Interviewer: A phenylalanine flanked by a glutamate and a leucine marks one helix of our target, a Bifidobacterium protein with an MmyB-like transcription regulator ligand binding domain.

The target sequence is: MEFQPMIHPRIHRTHPDIDQQDILEVWRNALVSAPVINSQGSRKVWLTLGFDGQGRLMELASVNDDARLWMVFHAMTPPSRKTLREFLTRGRD

The starting 89-residue minibinder is: DKLKNMLEFLAELFEEFADDPDFEEIQAMFRELYKKIDSLSDKELLEEALEILEEFIEIFEKNPKRYSYSLKLYRALYRKFKNLYEEIQ

Predicted starting complex, target first:
Amino acid sequence: MEFQPMIHPRIHRTHPDIDQQDILEVWRNALVSAPVINSQGSRKVWLTLGFDGQGRLMELASVNDDARLWMVFHAMTPPSRKTLREFLTRGRD
Amino acid sequence: DKLKNMLEFLAELFEEFADDPDFEEIQAMFRELYKKIDSLSDKELLEEALEILEEFIEIFEKNPKRYSYSLKLYRALYRKFKNLYEEIQ
Repeated sequence: MEFQPMIHPRIHRTHPDIDQQDILEVWRNALVSAPVINSQGSRKVWLTLGFDGQGRLMELASVNDDARLWMVFHAMTPPSRKTLREFLTRGRD
Repeated sequence: DKLKNMLEFLAELFEEFADDPDFEEIQAMFRELYKKIDSLSDKELLEEALEILEEFIEIFEKNPKRYSYSLKLYRALYRKFKNLYEEIQ
């Protein structure tokens, strides 16, 4: 059972206010997840939105290798406008 | 304060509909809630937030194909806030 993703260490270096526990909280309690519309075929990027333990709304970006291993390579709070639009406008037309 | 942080971040989501007249009344409801954020109890904040989320969902449900992902997100938010509300009962 893969309840815990690998988390790229660069996230904390570039976002010192985001710890592994913050990311794990968002991951475990995700509100929504969806593939990025423009992701390339064999390498699909998934966007996730959720609240961390402090109540911050956070976006995560992750990839899944064929071995069912998830790697979170990006985290940001608050989510970017691009990410919010992805979740709000997808499915139109 | 976790709940107050969550409400501040909800404003980011609601802003995506700020210029749409179909959502003007709901935006006013949220602005009034935000003015009271420091004076209301957690129970009262959750009750108001749930009402606002329900109003958004009602509009989305009138055109579910147009709002399919907004529906998924706001229903998940409603469930999250509902669970928090029930935990404090």

How do they meet?

Designer: That residue, Phe87, and the target's strand residues Leu31 and Val32 face the binder's fourth helix. The binder's first helix runs from the target's Gly55 past Leu57 to Arg81. Every structure and outcome here is computed, with no binder made or measured.

Interviewer: Say we put p.Phe9Leu into the binder's first helix. Gain, loss, or no real change?

Designer: A predicted loss. Phe9 rests against the target's Arg56, Leu57 and Pro78. Leucine keeps Leu57 and finds Phe51, but seems too short to span the original patch. The binder's Asn5 also loses its hydrogen bond to the target's Gln54 backbone. Phe9 stays.

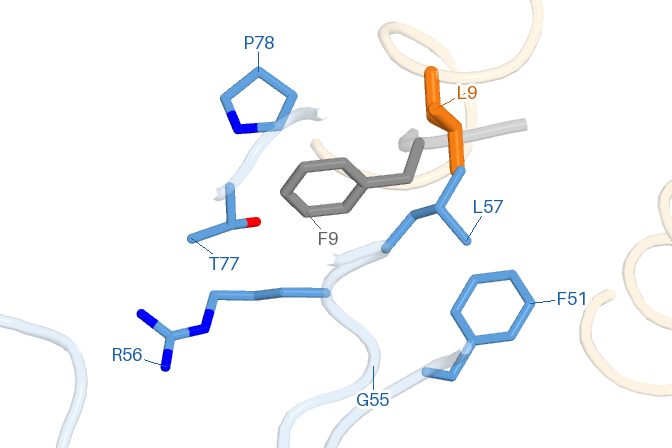
The p.Phe9Leu swap near Arg56, Leu57 and Pro78, with the old side chain gray, the new one orange and target residues blue. Throughout, dashed lines are the polar contacts of just the one model drawn; the text counts only contacts that most of the models share.

Interviewer: True or false: p.Tyr69Leu, in the fourth helix, would outperform the best design so far.

Designer: True, by prediction. Leucine keeps tyrosine's contacts with the target's Phe87 and Arg90, and the binder's Ser70 gains a backbone hydrogen bond with Phe87. The smaller side chain may let the helix settle closer. Leu69 carries forward.

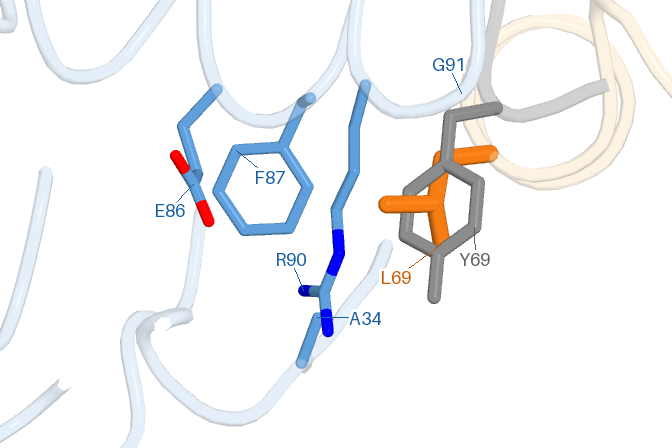
The p.Tyr69Leu swap beside the target's Phe87 and Arg90.

Interviewer: How do p.Met6Thr, p.Phe17Leu and p.Leu69Asn together change binding?

Designer: They erode predicted binding severely, and no reliable complex emerges. Met6 had touched the target's Phe51 and Gly55, Phe17 its Leu88, and Leu69 its Phe87 and Arg90. Two of those greasy side chains turn polar, a plausible cause, but no single swap can be blamed. All are dropped.

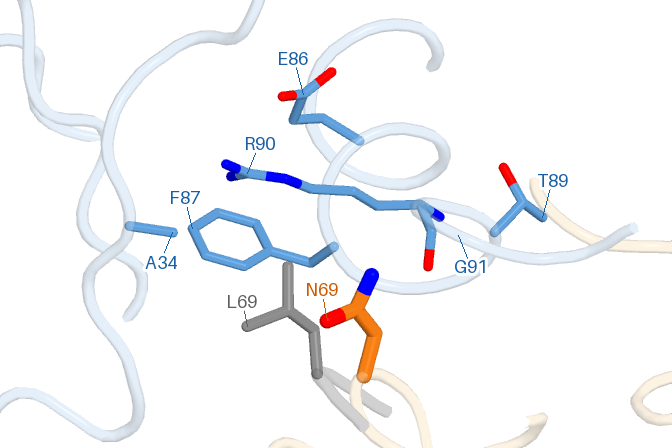
The p.Leu69Asn swap, laid onto the earlier design's pose, near Phe87 and Arg90.

Interviewer: Give me a call on p.Arg66Glu: keep, cut, or indifferent?

Designer: Indifferent; predicted binding is flat. Arg66, in the fourth helix, sits near the target's like-charged Arg92. Glutamate removes that repulsion but only grazes Gly91, forming no salt bridge. Arg66 remains.

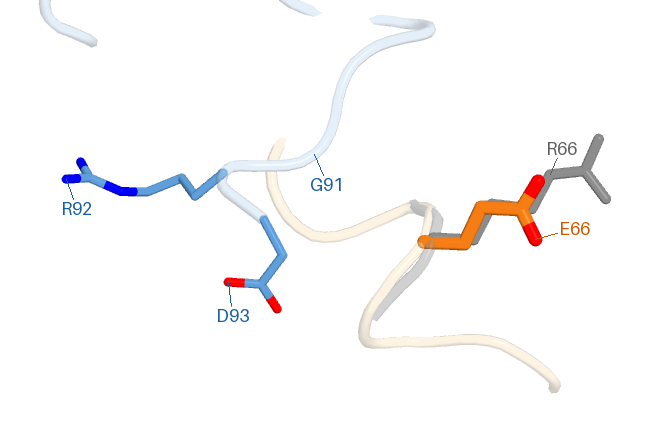
The p.Arg66Glu swap near the target's Gly91, Arg92 and Asp93.

Interviewer: How does p.Phe9Gln compare in affinity with the best design so far?

Designer: It matches closely in the prediction. Glutamine gives up the target's Pro78, still lies along Arg56 and Leu57, and hydrogen bonds to the Leu57 backbone. That bond may compensate for the missing ring. We keep Phe9.

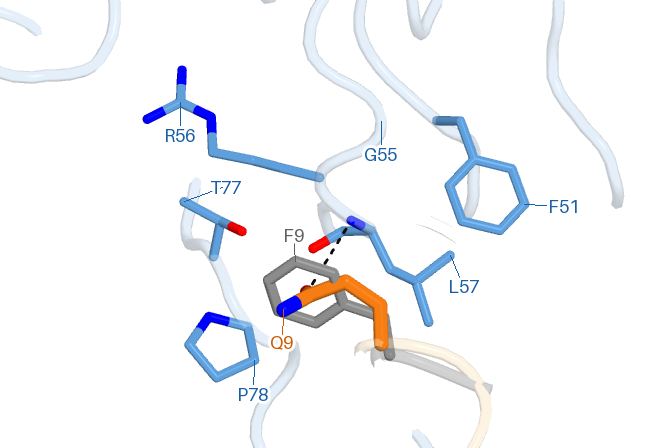
The p.Phe9Gln swap beside the target's Arg56, Leu57 and Pro78.

Interviewer: Does p.Phe9Leu, now alongside Leu69, hold the target more tightly?

Designer: Seemingly not; its predicted grip loosens drastically, with no dependable placement. Leucine offers neither the ring's reach to the target's Pro78 nor glutamine's hydrogen bond, though contacts don't explain why it fares worse this time. It is discarded.

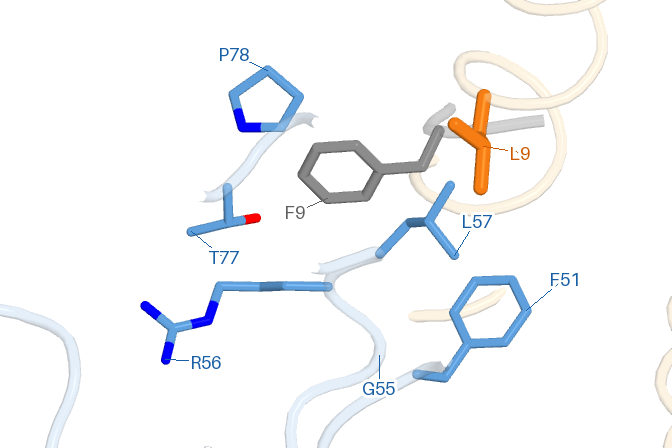
The p.Phe9Leu swap among the target's Phe51, Arg56, Leu57 and Pro78.

Interviewer: Suppose we introduce p.Leu73Ile in the fourth helix. Gain, loss, or neither?

Designer: A computed loss. Leu73 touches the target's Leu31 and Val32; isoleucine trades Leu31 for Phe87, and the backbone bond between the binder's Ser70 and Phe87 disappears. Branching close to the backbone probably fits poorly here. Leu73 stays.

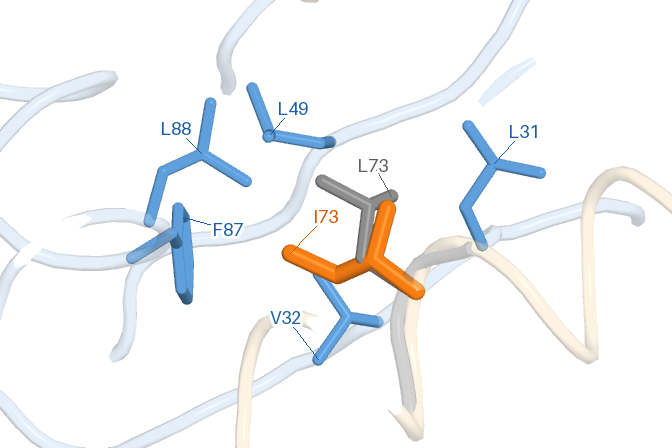
The p.Leu73Ile swap near the target's Leu31, Val32 and Phe87.

Interviewer: True or false: p.Ser70Ala would beat the best design so far.

Designer: True, it is predicted to. Serine hydrogen bonds to the target's Leu88 backbone. Alanine instead nestles against Leu88 and preserves the backbone bond with Phe87. A helix-friendly methyl group apparently suits this greasy spot better than a hydroxyl. Ala70 is adopted.

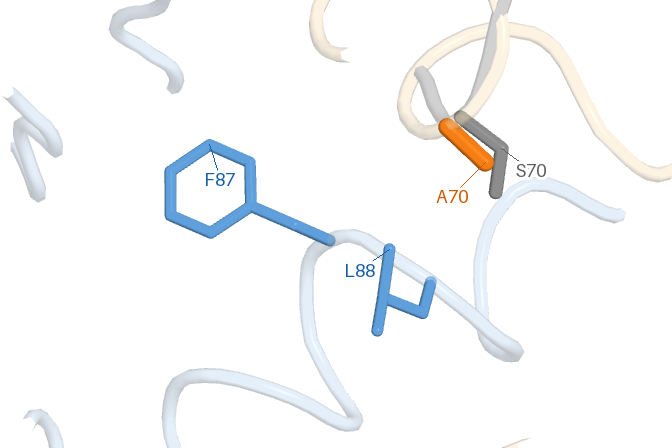
The p.Ser70Ala swap beside the target's Phe87 and Leu88.

Interviewer: Briefly, what do p.Leu13Phe, p.Glu16Gln and p.Lys65Leu do to binding?

Designer: They weaken it in the model. In the first helix, Phe13 extends beyond the target's Leu57 to Leu49, Leu84 and Leu88. Gln16 retains Leu84 and Leu88 but loses glutamate's salt bridge with Arg81, while Leu65, in a loop, just brushes Gly91. The lost charge pair or crowding could be responsible. None is kept.

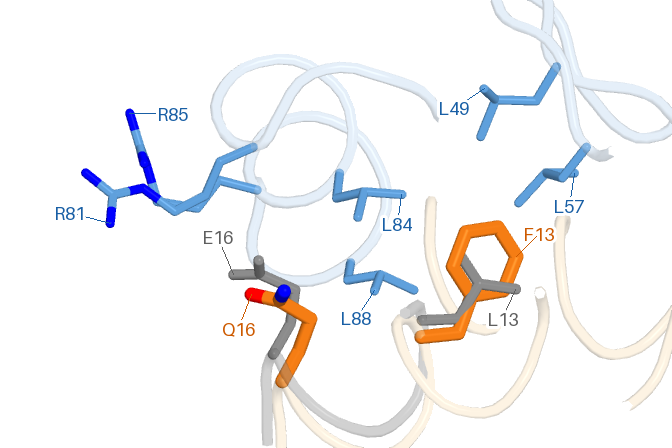
The p.Glu16Gln and p.Leu13Phe swaps near the target's Leu57, Arg81, Leu84 and Leu88.

Interviewer: Keep, cut, or indifferent on p.Leu73Lys?

Designer: Cut; predicted binding worsens sharply, leaving no trustworthy arrangement. Leu73 lies against the target's Leu31, Val32 and Leu49, where burying a charge would presumably be costly.

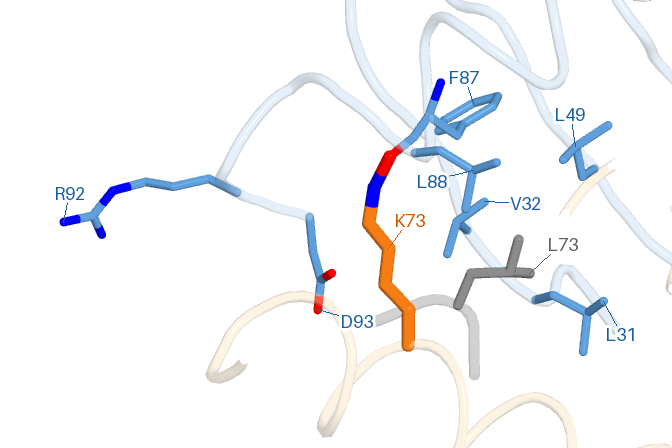
The p.Leu73Lys swap near the target's Leu31, Val32 and Leu49.

Interviewer: How does a variant with p.Leu13Glu, p.Glu15Leu and p.Phe81His compare with the best design so far?

Designer: It falls far short in the prediction, with no convincing bound structure. Leu13 had touched the target's Leu57, Glu15 had no lasting contact, and the binder's Phe81 only skimmed Phe51. A charge at position 13, facing leucines, is my suspect, but the swaps are inseparable here. All are left behind.

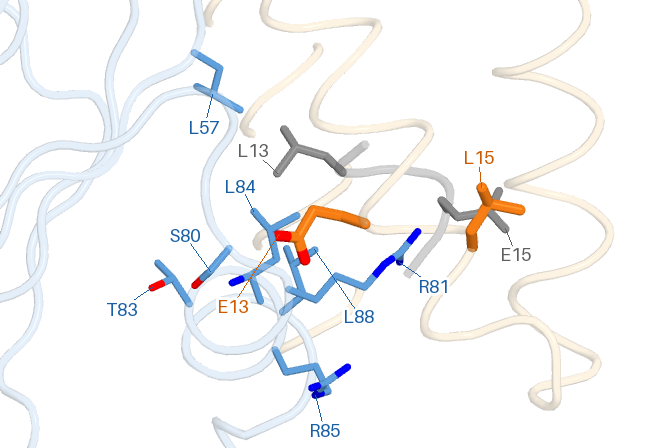
The p.Leu13Glu and p.Glu15Leu swaps, laid onto the earlier design's pose, near Leu57, Arg81 and Leu84.

Interviewer: Does p.Ser68Gln tighten the hold?

Designer: Seemingly not; the modelled grip stays similar. Neither residue at this fourth-helix position makes persistent contact with the target, so Ser68 remains.

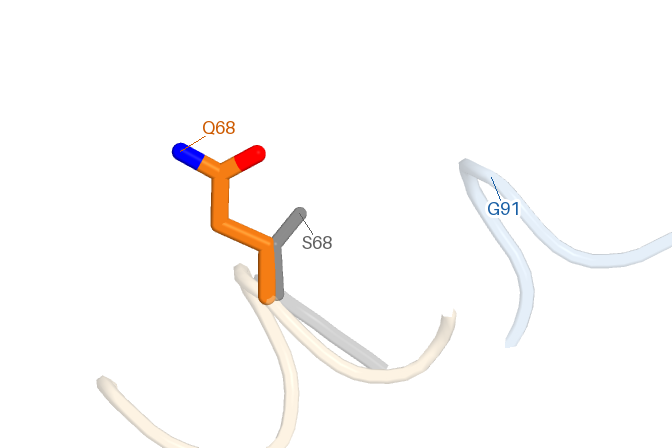
The p.Ser68Gln swap, shown with the target's Gly91.

Interviewer: Say we combine p.Asn5Thr, p.Phe9Tyr and p.Ser68Glu. Gain, loss, or no real change?

Designer: A predicted gain. Thr5 gives up asparagine's hydrogen bond to the target's Gln54 backbone, keeps Gly55 and adds Arg56. Tyr9 preserves the ring's contacts with Arg56, Leu57 and Pro78, and Glu68 has no steady partner. The first helix may sit better along that strand, but no swap earns individual credit. All three carry forward.

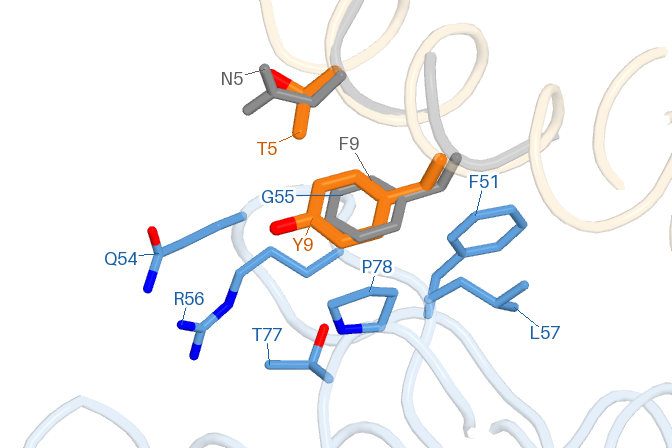
The p.Phe9Tyr and p.Asn5Thr swaps beside the target's Gly55, Arg56, Leu57 and Pro78.

Interviewer: True or false: p.Leu13Val, p.Phe17Leu and p.Leu73Phe together would outperform the best design so far.

Designer: False, they are expected to tie. Position 13 shifts from the target's Leu88 to Leu57 and Leu84. Leu17 keeps Leu88 and adds Leu84, Arg85 and Thr89, while Phe73 adds Leu88 to leucine's partners. Meanwhile the binder's Glu16 loses Leu88 and its Leu77 loses Leu31. The hydrophobic contact seems merely redistributed, and nothing is adopted.

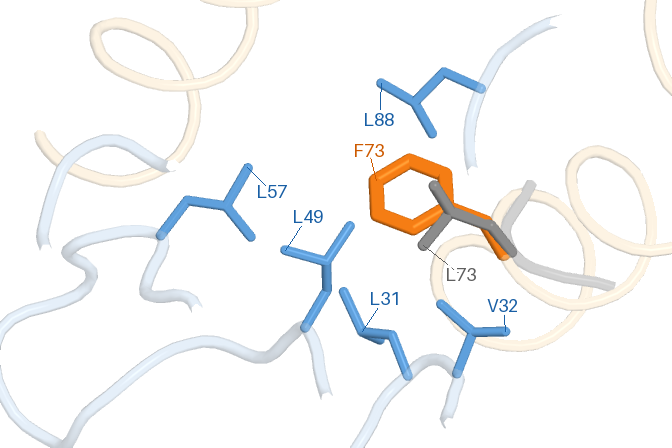
The p.Leu73Phe swap among the target's Leu31, Val32, Leu49 and Leu88.

Interviewer: What do p.Leu13Val and p.Leu73Phe do to binding when joined by p.Lys80Gln?

Designer: They leave predicted binding as is. Val13 and Phe73 repeat their contacts from the previous step. In the fourth helix, Gln80 trades lysine's contact with the target's Phe51 for Leu31 and a hydrogen bond to the Asn29 backbone. Gains and losses may cancel, and these swaps are set aside.

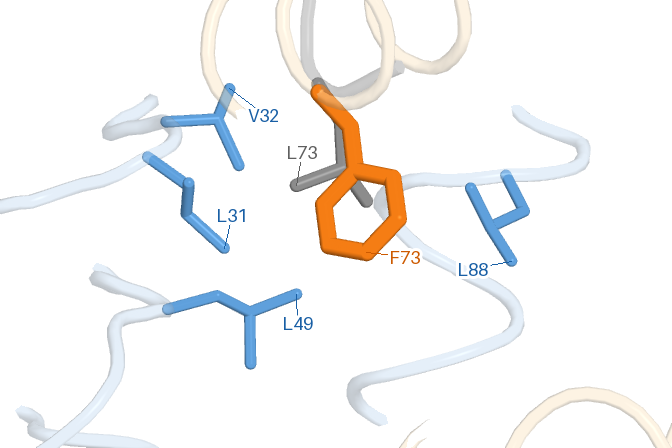
The p.Leu73Phe swap with the target's Leu31, Val32, Leu49 and Leu88.

Interviewer: Your call on p.Met6Arg: keep, cut, or indifferent?

Designer: Indifferent; computed binding is flat. Arginine meets the target's Phe51 and Gly55 as methionine does, probably using its long carbon stem. Met6 stays.

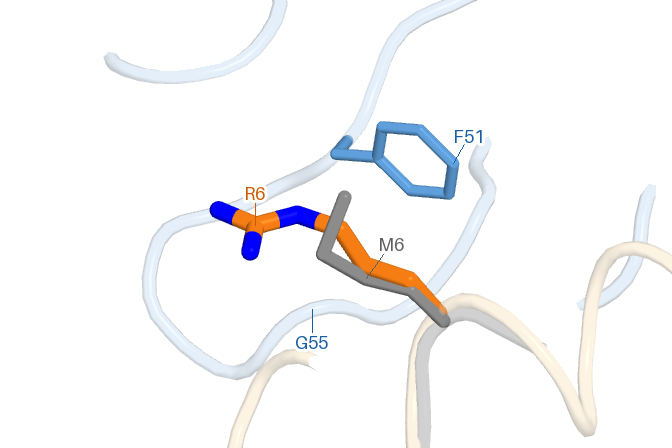
The p.Met6Arg swap beside the target's Phe51 and Gly55.

Interviewer: Which design comes out best overall?

Designer: The one carrying p.Asn5Thr, p.Phe9Tyr, p.Ser68Glu, p.Tyr69Leu and p.Ser70Ala. It is predicted to bind far better than the starting design, with a confidently modelled interface.

Its sequence is: DKLKTMLEYLAELFEEFADDPDFEEIQAMFRELYKKIDSLSDKELLEEALEILEEFIEIFEKNPKRYELALKLYRALYRKFKNLYEEIQ

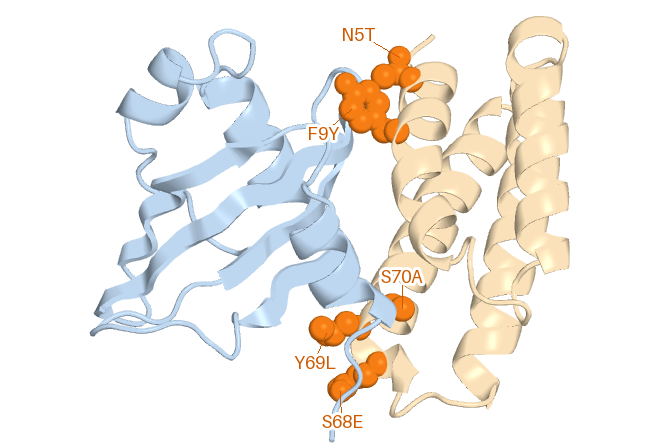
The whole final complex, target pale blue and binder pale orange, with side chains that differ from the start as orange spheres.

Interviewer: So what does this target want from a binder?

Designer: The predictions favor two helices presenting a largely hydrophobic face. On the fourth, they favor leucine at 69 against the target's Phe87, alanine at 70 against Leu88, and leucine at 73 against Leu31, Val32 and Leu49, supported by the binder's Ala76 and Leu77. Phenylalanine at 73 is tolerated in combination.

On the first helix, they favor an aromatic ring at 9 across the target's Arg56, Leu57 and Pro78, although glutamine can stand in. A long side chain at 6 suits Phe51. With less certainty, since these only change in groups, they favor threonine at 5, hydrophobic residues at 13 and 17, and glutamate at 16 paired with Arg81.

They argue against leucine at 9, isoleucine or lysine at 73 and, tentatively, a charge at 13 or asparagine at 69. Swaps at 66 and 68 make little predicted difference on their own, and extra contacts do not necessarily improve a design.